The site posed a mixed chemical problem: its helices and adjoining loop set lysines and acidic residues among isoleucines and a tyrosine, so a binder had to cover nonpolar surface while accommodating both kinds of charge. The target was a bacterial DUF86 domain-containing protein, and the binder a nanobody. All structures and binding outcomes here were model predictions, and experiments might show otherwise.

Target sequence: MIDDIIINKSETIKRCIKRINEEYEDNPENLNEYRRQDSIILNIQRLCEACIDIATHIIRKKKLGVPQSSKDSFQILEDNKIIPKELSERLQGMVGFRNVAVHDYQTLNLSIVEKVVEDYIYDGIKLCKEIIKDQKEFKNL

Starting nanobody: QVQLVESGGGLVQAGGSLRLSCAASGSIYTYPELGWYRQAPGKQRELVAAIIDFDKTKYADSVKGRFTLSRDNAKNTVYLQMNSLKPEDTAVYYCNVKKMRSYWGQGTQVTVSS

Co-folded model of the target and the binder:
Amino acid sequence: MIDDIIINKSETIKRCIKRINEEYEDNPENLNEYRRQDSIILNIQRLCEACIDIATHIIRKKKLGVPQSSKDSFQILEDNKIIPKELSERLQGMVGFRNVAVHDYQTLNLSIVEKVVEDYIYDGIKLCKEIIKDQKEFKNL
Amino acid sequence: QVQLVESGGGLVQAGGSLRLSCAASGSIYTYPELGWYRQAPGKQRELVAAIIDFDKTKYADSVKGRFTLSRDNAKNTVYLQMNSLKPEDTAVYYCNVKKMRSYWGQGTQVTVSS
């Protein structure tokens, strides 16, 4: 059975992706518009926070230790074979982007934002799939 | 902007099988909706099978149990396995992906003879 926290965070991730796509419109030039840029960055931050919340929730529920950082949360999931290495590395990279965006918004490299918008945000969907799969397999064992 | 190319259509006898493929020019995992539609002569285009909201699969009632939608994200390809084909399945089959806009292939003809 999939608990309500995972369901709610998964829906948050999907809504963030939808909002990002509405502002981006598959057009990198839209990153130059400050109103669209602000909405996109905010939703990337919310998406990252939801992914971290999922990871910390699973770590707590399964008693897998104490993460030393948000990135460490994904490393712990990888070490326990809950998510594959490639996904863990990509999620840790996106958290690194979120940390810069929170503290130094004005120095963001727009080509990095473009890559996050076009690719890395969809790792949130992959995380949800892996977590849902793990919860079903855990219950059956 | 993605381009879609369908293949695998053709003529088959009733009861037979076909496997349709849709090759995309770019990543398909970024699309919350993707799948197959069909249009018979004189009829409106109708949903056959689609993935919705990244992870939910929907089939038309008329094909449920006979058709299977699948995808290979690494190959950017969507598949439709069509078993137990009927003359009523005769149509042009279109691949579709949708995010903010829909993108369509040119279609592949499937003809099921008695």
């Amino acid at each position: 059975m999939i608990d309500d926290i995972i369901i709610n965070k998964s829906e948050t991730i999907k809504r963030c992706i939808k909002r990002i796509n509405e502002e981006y419109e598959d057009n990198p030039e839209n990153l130059n518009e400050y109103r669209r840029q602000d909405s996109i960055i905010l939703n990337i931050q919310r998406l990252c926070e939801a992914c971290i919340d999922i990871a910390t929730h699973i770590i707590r529920k399964k008693k897998l230790g104490v993460p030393q950082s948000s990135k460490d949360s994904f490393q712990i999931l990888e070490d326990n074979k809950i998510i594959p290495k490639e996904l863990s590395e990509r999620l840790q990279g996106m958290v690194g982007f979120r940390n810069v965006a929170v503290h130094d918004y004005q120095t963001l490299n727009l080509s990095i934002v473009e890559k996050v918008v076009e690719d890395y945000i969809y790792d949130g969907i992959k995380l949800c799939k892996e977590i849902i799969k793990d919860q079903k397999e855990f219950k059956n064992l | 902007q993605v381009q879609l190319v369908e293949s695998g259509g053709g003529l088959v006898q009733a009861g037979g099988s076909l496997r349709l493929s849709c090759a995309a020019s770019g990543s398909i995992y970024t699309y919350p909706e993707l799948g197959w539609y069909r249009q018979a002569p004189g009829k409106q285009r109708e949903l056959v099978a689609a993935i919705i909201d990244f992870d939910k699969t929907k089939y038309a009632d008329s094909v449920k149990g006979r058709f299977t939608l699948s995808r290979d994200n690494a190959k950017n390809t969507v598949y439709l396995q069509m078993n137990s084909l009927k003359p009523e399945d005769t149509a042009v089959y279109y691949c579709n992906v949708k995010k903010m806009r829909s993108y369509w292939g040119q279609g592949t003809q499937v003809t099921v003879s008695s």

Residues were numbered sequentially along each chain, without an antibody numbering scheme. Every substitution was in the binder, and the starting design was the first running best.

## Candidate 1: F54T/Y103F

Binder F54, in CDR2, lay against target I17, Y122 and I125, while Y103 in CDR3 had no lasting contact. Compared with the running best, F54T/Y103F ranked far lower for predicted binding. No reliable pose emerged. Threonine probably left the nonpolar patch uncovered, though the substitutions were not tested separately.

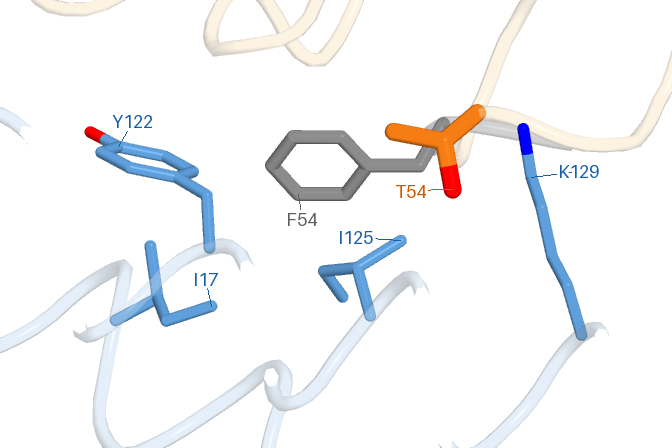
F54T overlaid on the earlier pose near target I17, Y122, I125 and K129, with the old side chain gray, the new one orange and target residues blue. The close-ups each come from a single predicted structure, whose polar contacts are dashed; the text counts only contacts that most of the models share.

## Candidate 2: D53Q/M100K

Binder D53, in CDR2, formed a salt bridge with target K14 but sat near the like-charged E11; M100 in CDR3 touched target N21 and E22. Predicted affinity declined sharply with D53Q/M100K. The model could not settle on a pose. Removing a negative charge and adding a positive one may have suited this lysine-rich site poorly.

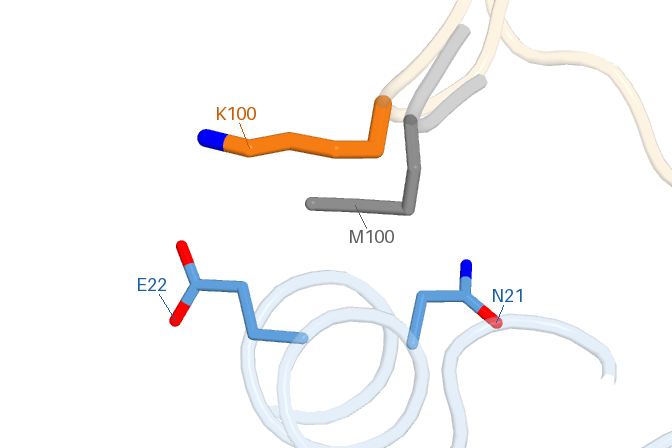
M100K overlaid on the earlier pose near target N21 and E22.

## Candidate 3: F54I

This substitution changed only the ring resting on target I17, Y122 and I125. F54I made modelled binding much weaker. The complex had no dependable pose. Since isoleucine is also nonpolar, the patch appeared to need the size or flat shape of a ring as well.

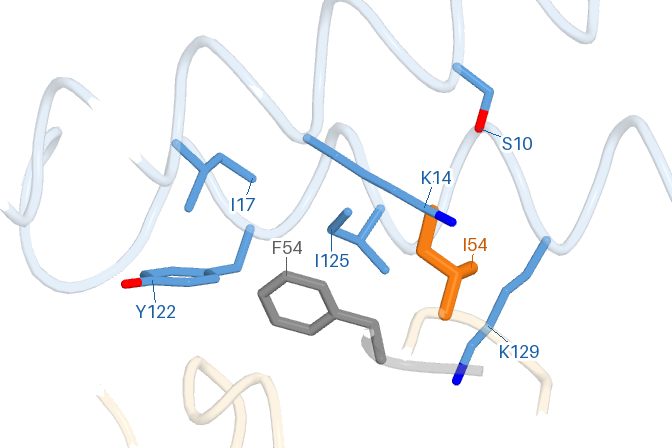
F54I overlaid on the earlier pose near target S10, K14, I17, Y122, I125 and K129.

## Candidate 4: F54W

The same ring over target I17, Y122 and I125 was replaced by tryptophan. With F54W, the binder was predicted to grip the target better, and this became the running best. W54 kept those contacts and also reached target K14 and K18. Binder D53 gained a salt bridge to K18 and no longer lay close to E11. The broader indole probably covered more of the patch, including the lysines' hydrocarbon stems.

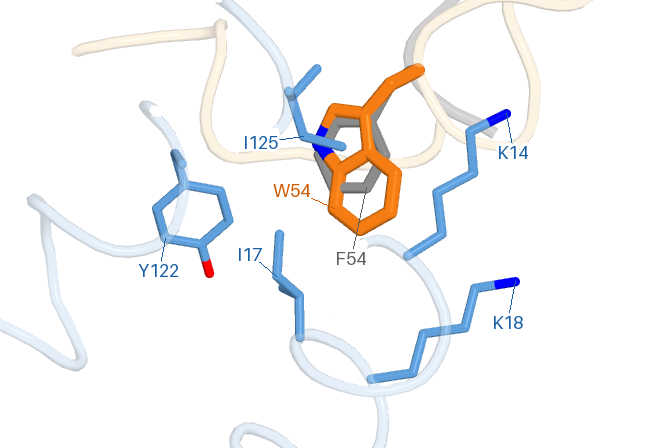
F54W with target K14, I17, K18, Y122 and I125.

## Candidate 5: Y29H/T30L

In CDR1, binder Y29 hydrogen-bonded to target D119 and leaned on Y122 and K126, while T30 touched Y122. Against the running best, Y29H/T30L was computed to be weaker. L30 still met Y122, but H29 only grazed it and lost the other contacts. The smaller, more polar ring was a plausible cause, though leucine could have contributed.

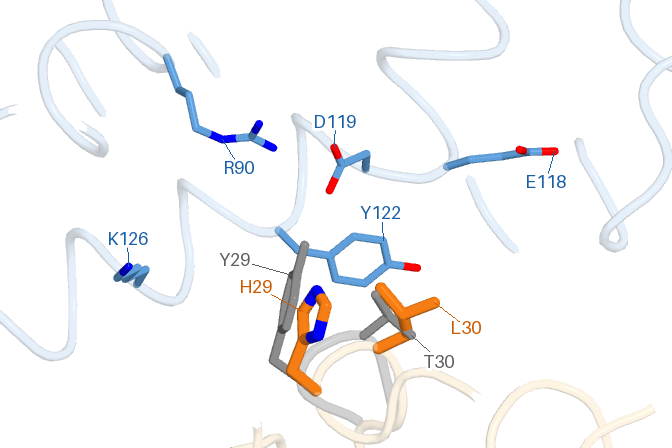
Y29H/T30L with target R90, E118, D119, Y122 and K126.

## Candidate 6: W54S/D55N

Binder W54 covered target K14, I17, K18, Y122 and I125, and its neighbor D55 formed a salt bridge with K14. W54S/D55N seemed to hurt predicted binding. The binder adopted a different pose, with S54 just brushing target S69 and N55 holding no stable contact. Losing both ring and charge probably removed what held CDR2 at the original site.

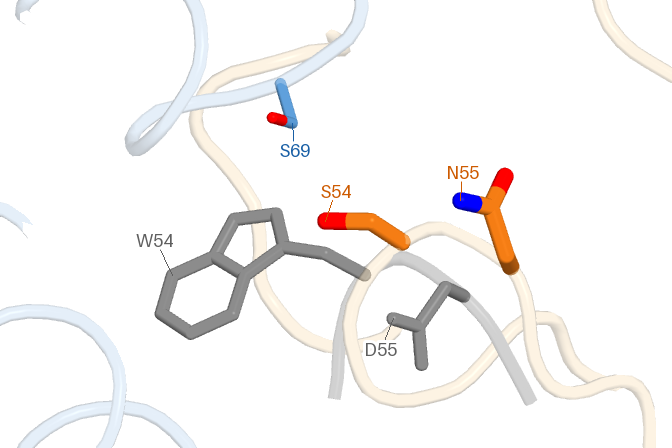
W54S/D55N near target S69, with the old binder overlaid on the new pose.

## Candidate 7: T30R/M100Y

Binder T30 rested on target Y122, and M100 on N21 and E22. The T30R/M100Y variant ranked higher for predicted binding and became the running best, retaining W54. R30 kept Y122 and hydrogen-bonded to the backbone of target E118. Y100 lay on the target loop at E25 and D26, hydrogen-bonding to the E25 backbone. Binder Y103 gained a hydrogen bond to D26, while Y29 gave up D119 and Y122 and picked up I125. Engaging the acidic loop may have helped, but neither substitution could be credited alone.

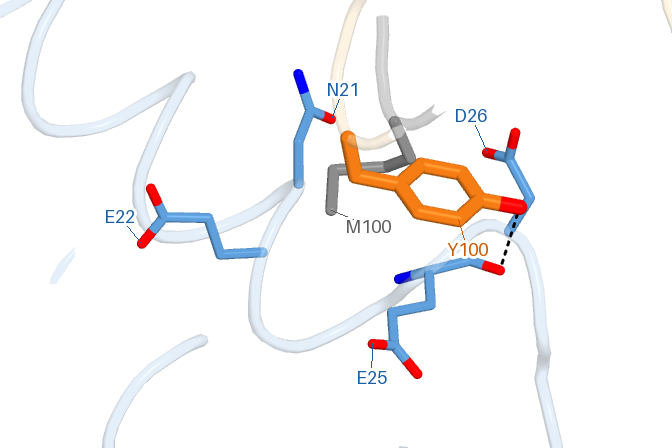
M100Y with target N21, E22, E25 and D26.

## Candidate 8: D53R/W54Y

Binder D53 had a backbone hydrogen bond with target K14 and a salt bridge with K18; W54 covered K14, I17, Y122 and I125. Computed affinity fell far below the running best with D53R/W54Y. No convincing pose remained. Arginine beside the lysines was likely repulsive, so this pair could not show whether tyrosine alone would serve at 54.

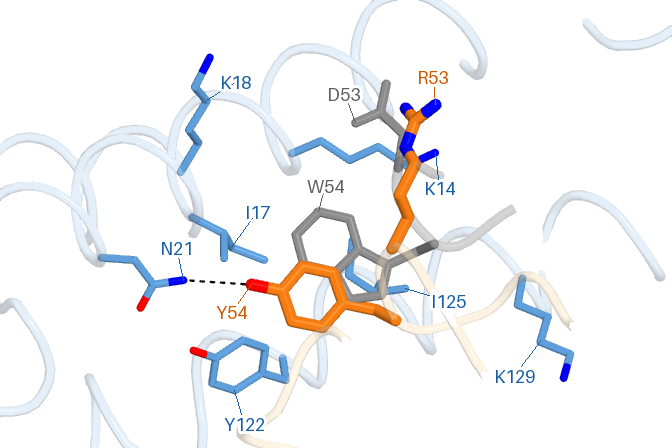
D53R/W54Y with target K14, I17, K18, N21, Y122, I125 and K129.

## Candidate 9: R30S/Y100F

Binder R30 and Y100 hydrogen-bonded to the backbones of target E118 and E25, respectively, besides packing against the surface. R30S/Y100F left modelled binding about the same, and the running best stayed. Both hydrogen bonds disappeared, but S30 still touched Y122 and F100 still covered E25 and D26. This suggested that packing, perhaps especially by the ring at 100, mattered more than those bonds.

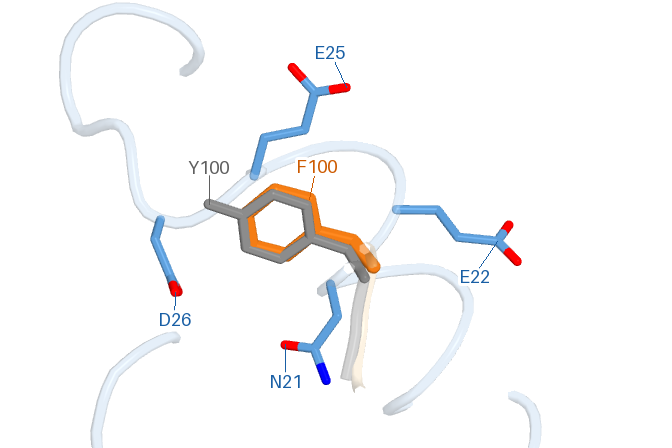
Y100F with target N21, E22, E25 and D26.

## Candidate 10: W54V/Y100N

Binder W54 sat on the target's helical patch around I17, and Y100 on its E25 and D26 loop. With W54V/Y100N, the binder was expected to hold the target far less well. Its placement became uncertain. Two rings had given way to short side chains, probably stripping packing from both areas.

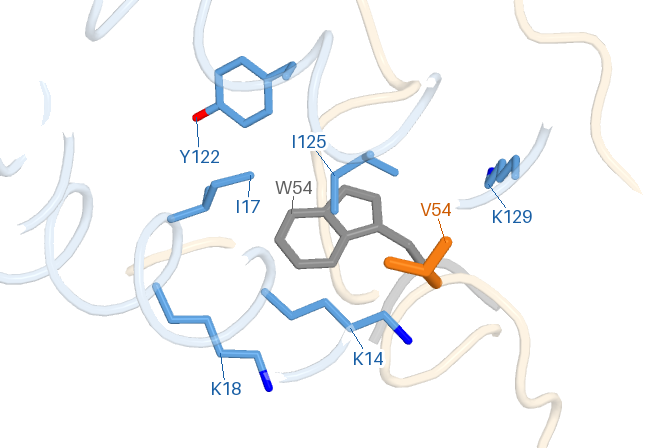
W54V overlaid on the earlier pose near target K14, I17, K18, Y122, I125 and K129.

## Candidate 11: D53R/W54V

Binder D53 paired with target K18, beside W54 on K14, I17, Y122 and I125. Set against the running best, D53R/W54V was much weaker in prediction. No trustworthy pose was found. Charge reversal and lost ring surface could each have been responsible.

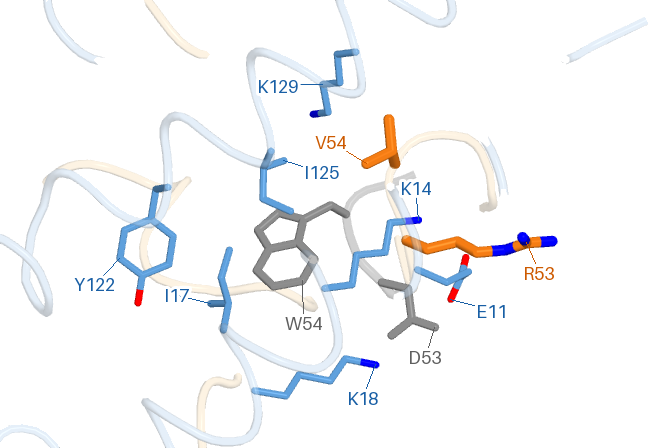
D53R/W54V overlaid on the earlier pose near target E11, K14, I17, K18, Y122, I125 and K129.

## Candidate 12: Y29W/K99Y

Binder Y29 lay along target I125, K126 and K129; K99 in CDR3 touched N21 and formed a salt bridge with D26. Y29W/K99Y appeared to harm modelled binding severely. W29 added target Y122 to its contacts, while Y99 touched N21 and D26 without the charge pairing. Binder R30 exchanged its E118 hydrogen bond for a D26 salt bridge, and Y103 lost its bond to D26. Disruption around the acidic loop may have outweighed the added packing.

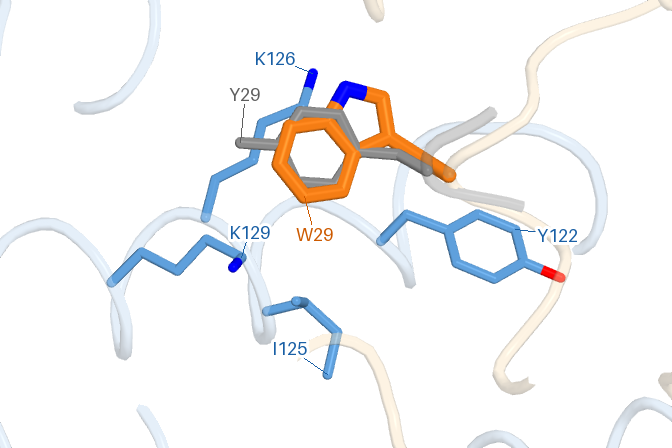
Y29W with target Y122, I125, K126 and K129.

## Candidate 13: P32Q/W54V

Binder P32, in CDR1, touched target K18, and W54 covered K14, I17, Y122 and I125. P32Q/W54V ranked far below the running best for predicted binding. The pose was unresolved. Every candidate carrying V54 had fared this way, which pointed toward loss of the indole and left glutamine's effect unknown.

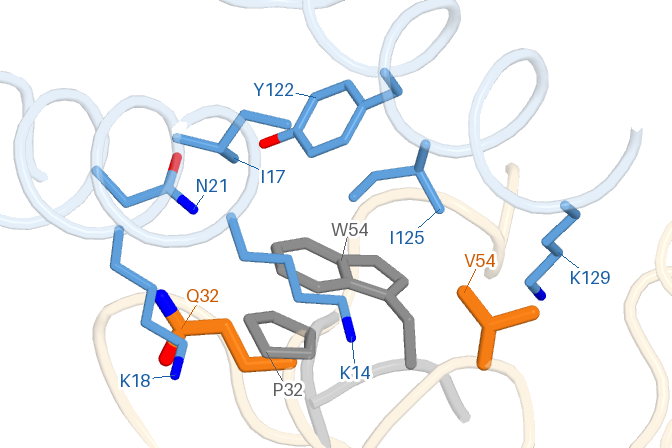
P32Q/W54V overlaid on the earlier pose near target K14, I17, K18, N21, Y122, I125 and K129.

## Candidate 14: Y29F/R30W

Binder Y29 rested on target I125, K126 and K129, while R30 touched Y122 and bonded to the E118 backbone. Predicted affinity declined with Y29F/R30W. F29 kept the same partners, and W30 stayed on Y122 while hydrogen-bonding to target D119 instead. These contacts did not explain the decline.

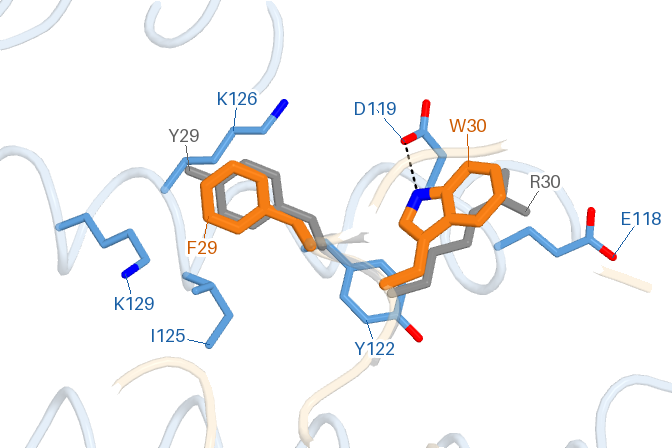
Y29F/R30W with target E118, D119, Y122, I125, K126 and K129.

## Candidate 15: Y29W/P32D

Binder Y29 contacted target I125, K126 and K129, and P32 contacted K18. Y29W/P32D made computed binding stronger and became the running best. Both new residues kept their predecessors' partners; binder W54 gained a backbone hydrogen bond with target K129, and K99 left N21. A broader ring and a negative charge near K18 could both have helped, although D32 showed no salt bridge. Since W29 was tolerated here, K99Y became the likelier cause of candidate 12's decline.

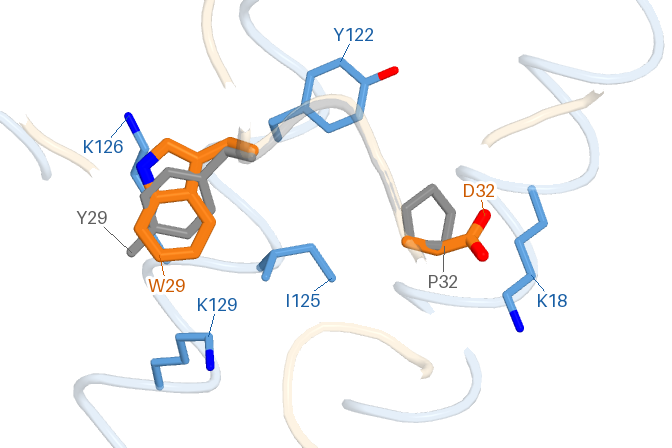
Y29W/P32D with target K18, Y122, I125, K126 and K129.

## Candidate 16: D53Y/Y100A

Binder D53 engaged target K14 and K18, while Y100 covered E25 and D26. With D53Y/Y100A, the predicted grip on the target was far worse. The model gave no credible pose. The pair removed a salt-bridging charge and the ring over the loop, and either loss might have been decisive.

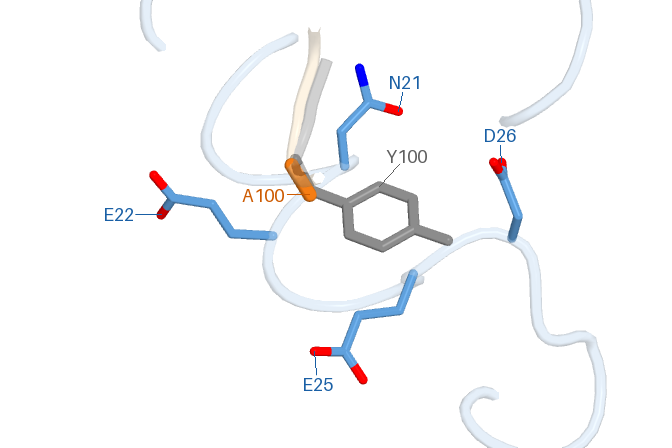
Y100A overlaid on the earlier pose near target N21, E22, E25 and D26.

## What the target wanted

The best design overall was candidate 15, carrying Y29W/T30R/P32D/F54W/M100Y. It ranked far above the start for predicted binding, with a confidently modelled interface.

Final sequence: QVQLVESGGGLVQAGGSLRLSCAASGSIWRYDELGWYRQAPGKQRELVAAIIDWDKTKYADSVKGRFTLSRDNAKNTVYLQMNSLKPEDTAVYYCNVKKYRSYWGQGTQVTVSS

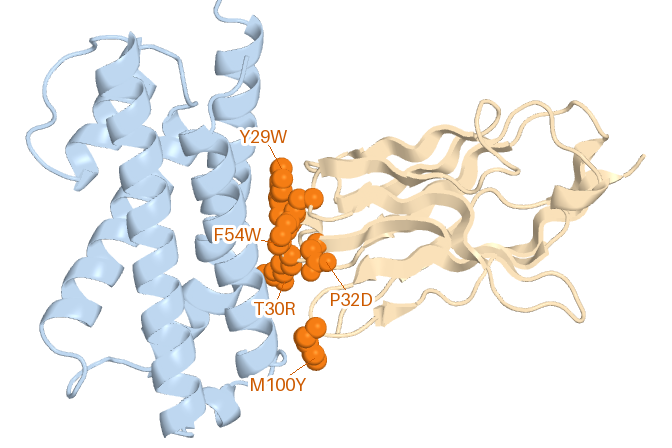
The final complex, with the target pale blue, the binder pale orange and side chains that differ from the start as orange spheres.

The predictions most clearly favored a large aromatic at binder position 54, preferably tryptophan, over target I17, Y122, I125 and the adjacent lysines. Around it they favored acidic binder residues: D53 paired with target K18, D55 with K14, and D32 lay against K18.

Evidence elsewhere came from paired substitutions. It favored a large ring at binder 29 along target I125, K126 and K129, and tyrosine or phenylalanine at 100 over E25 and D26, with binder K99 and Y103 also engaging D26. Position 30 accepted arginine or serine against target Y122.

The predictions argued against small or branched side chains at 54, and more tentatively against removing the charges at 53, 55 or 99, shrinking the ring at 29 or 100, or placing leucine or tryptophan at 30.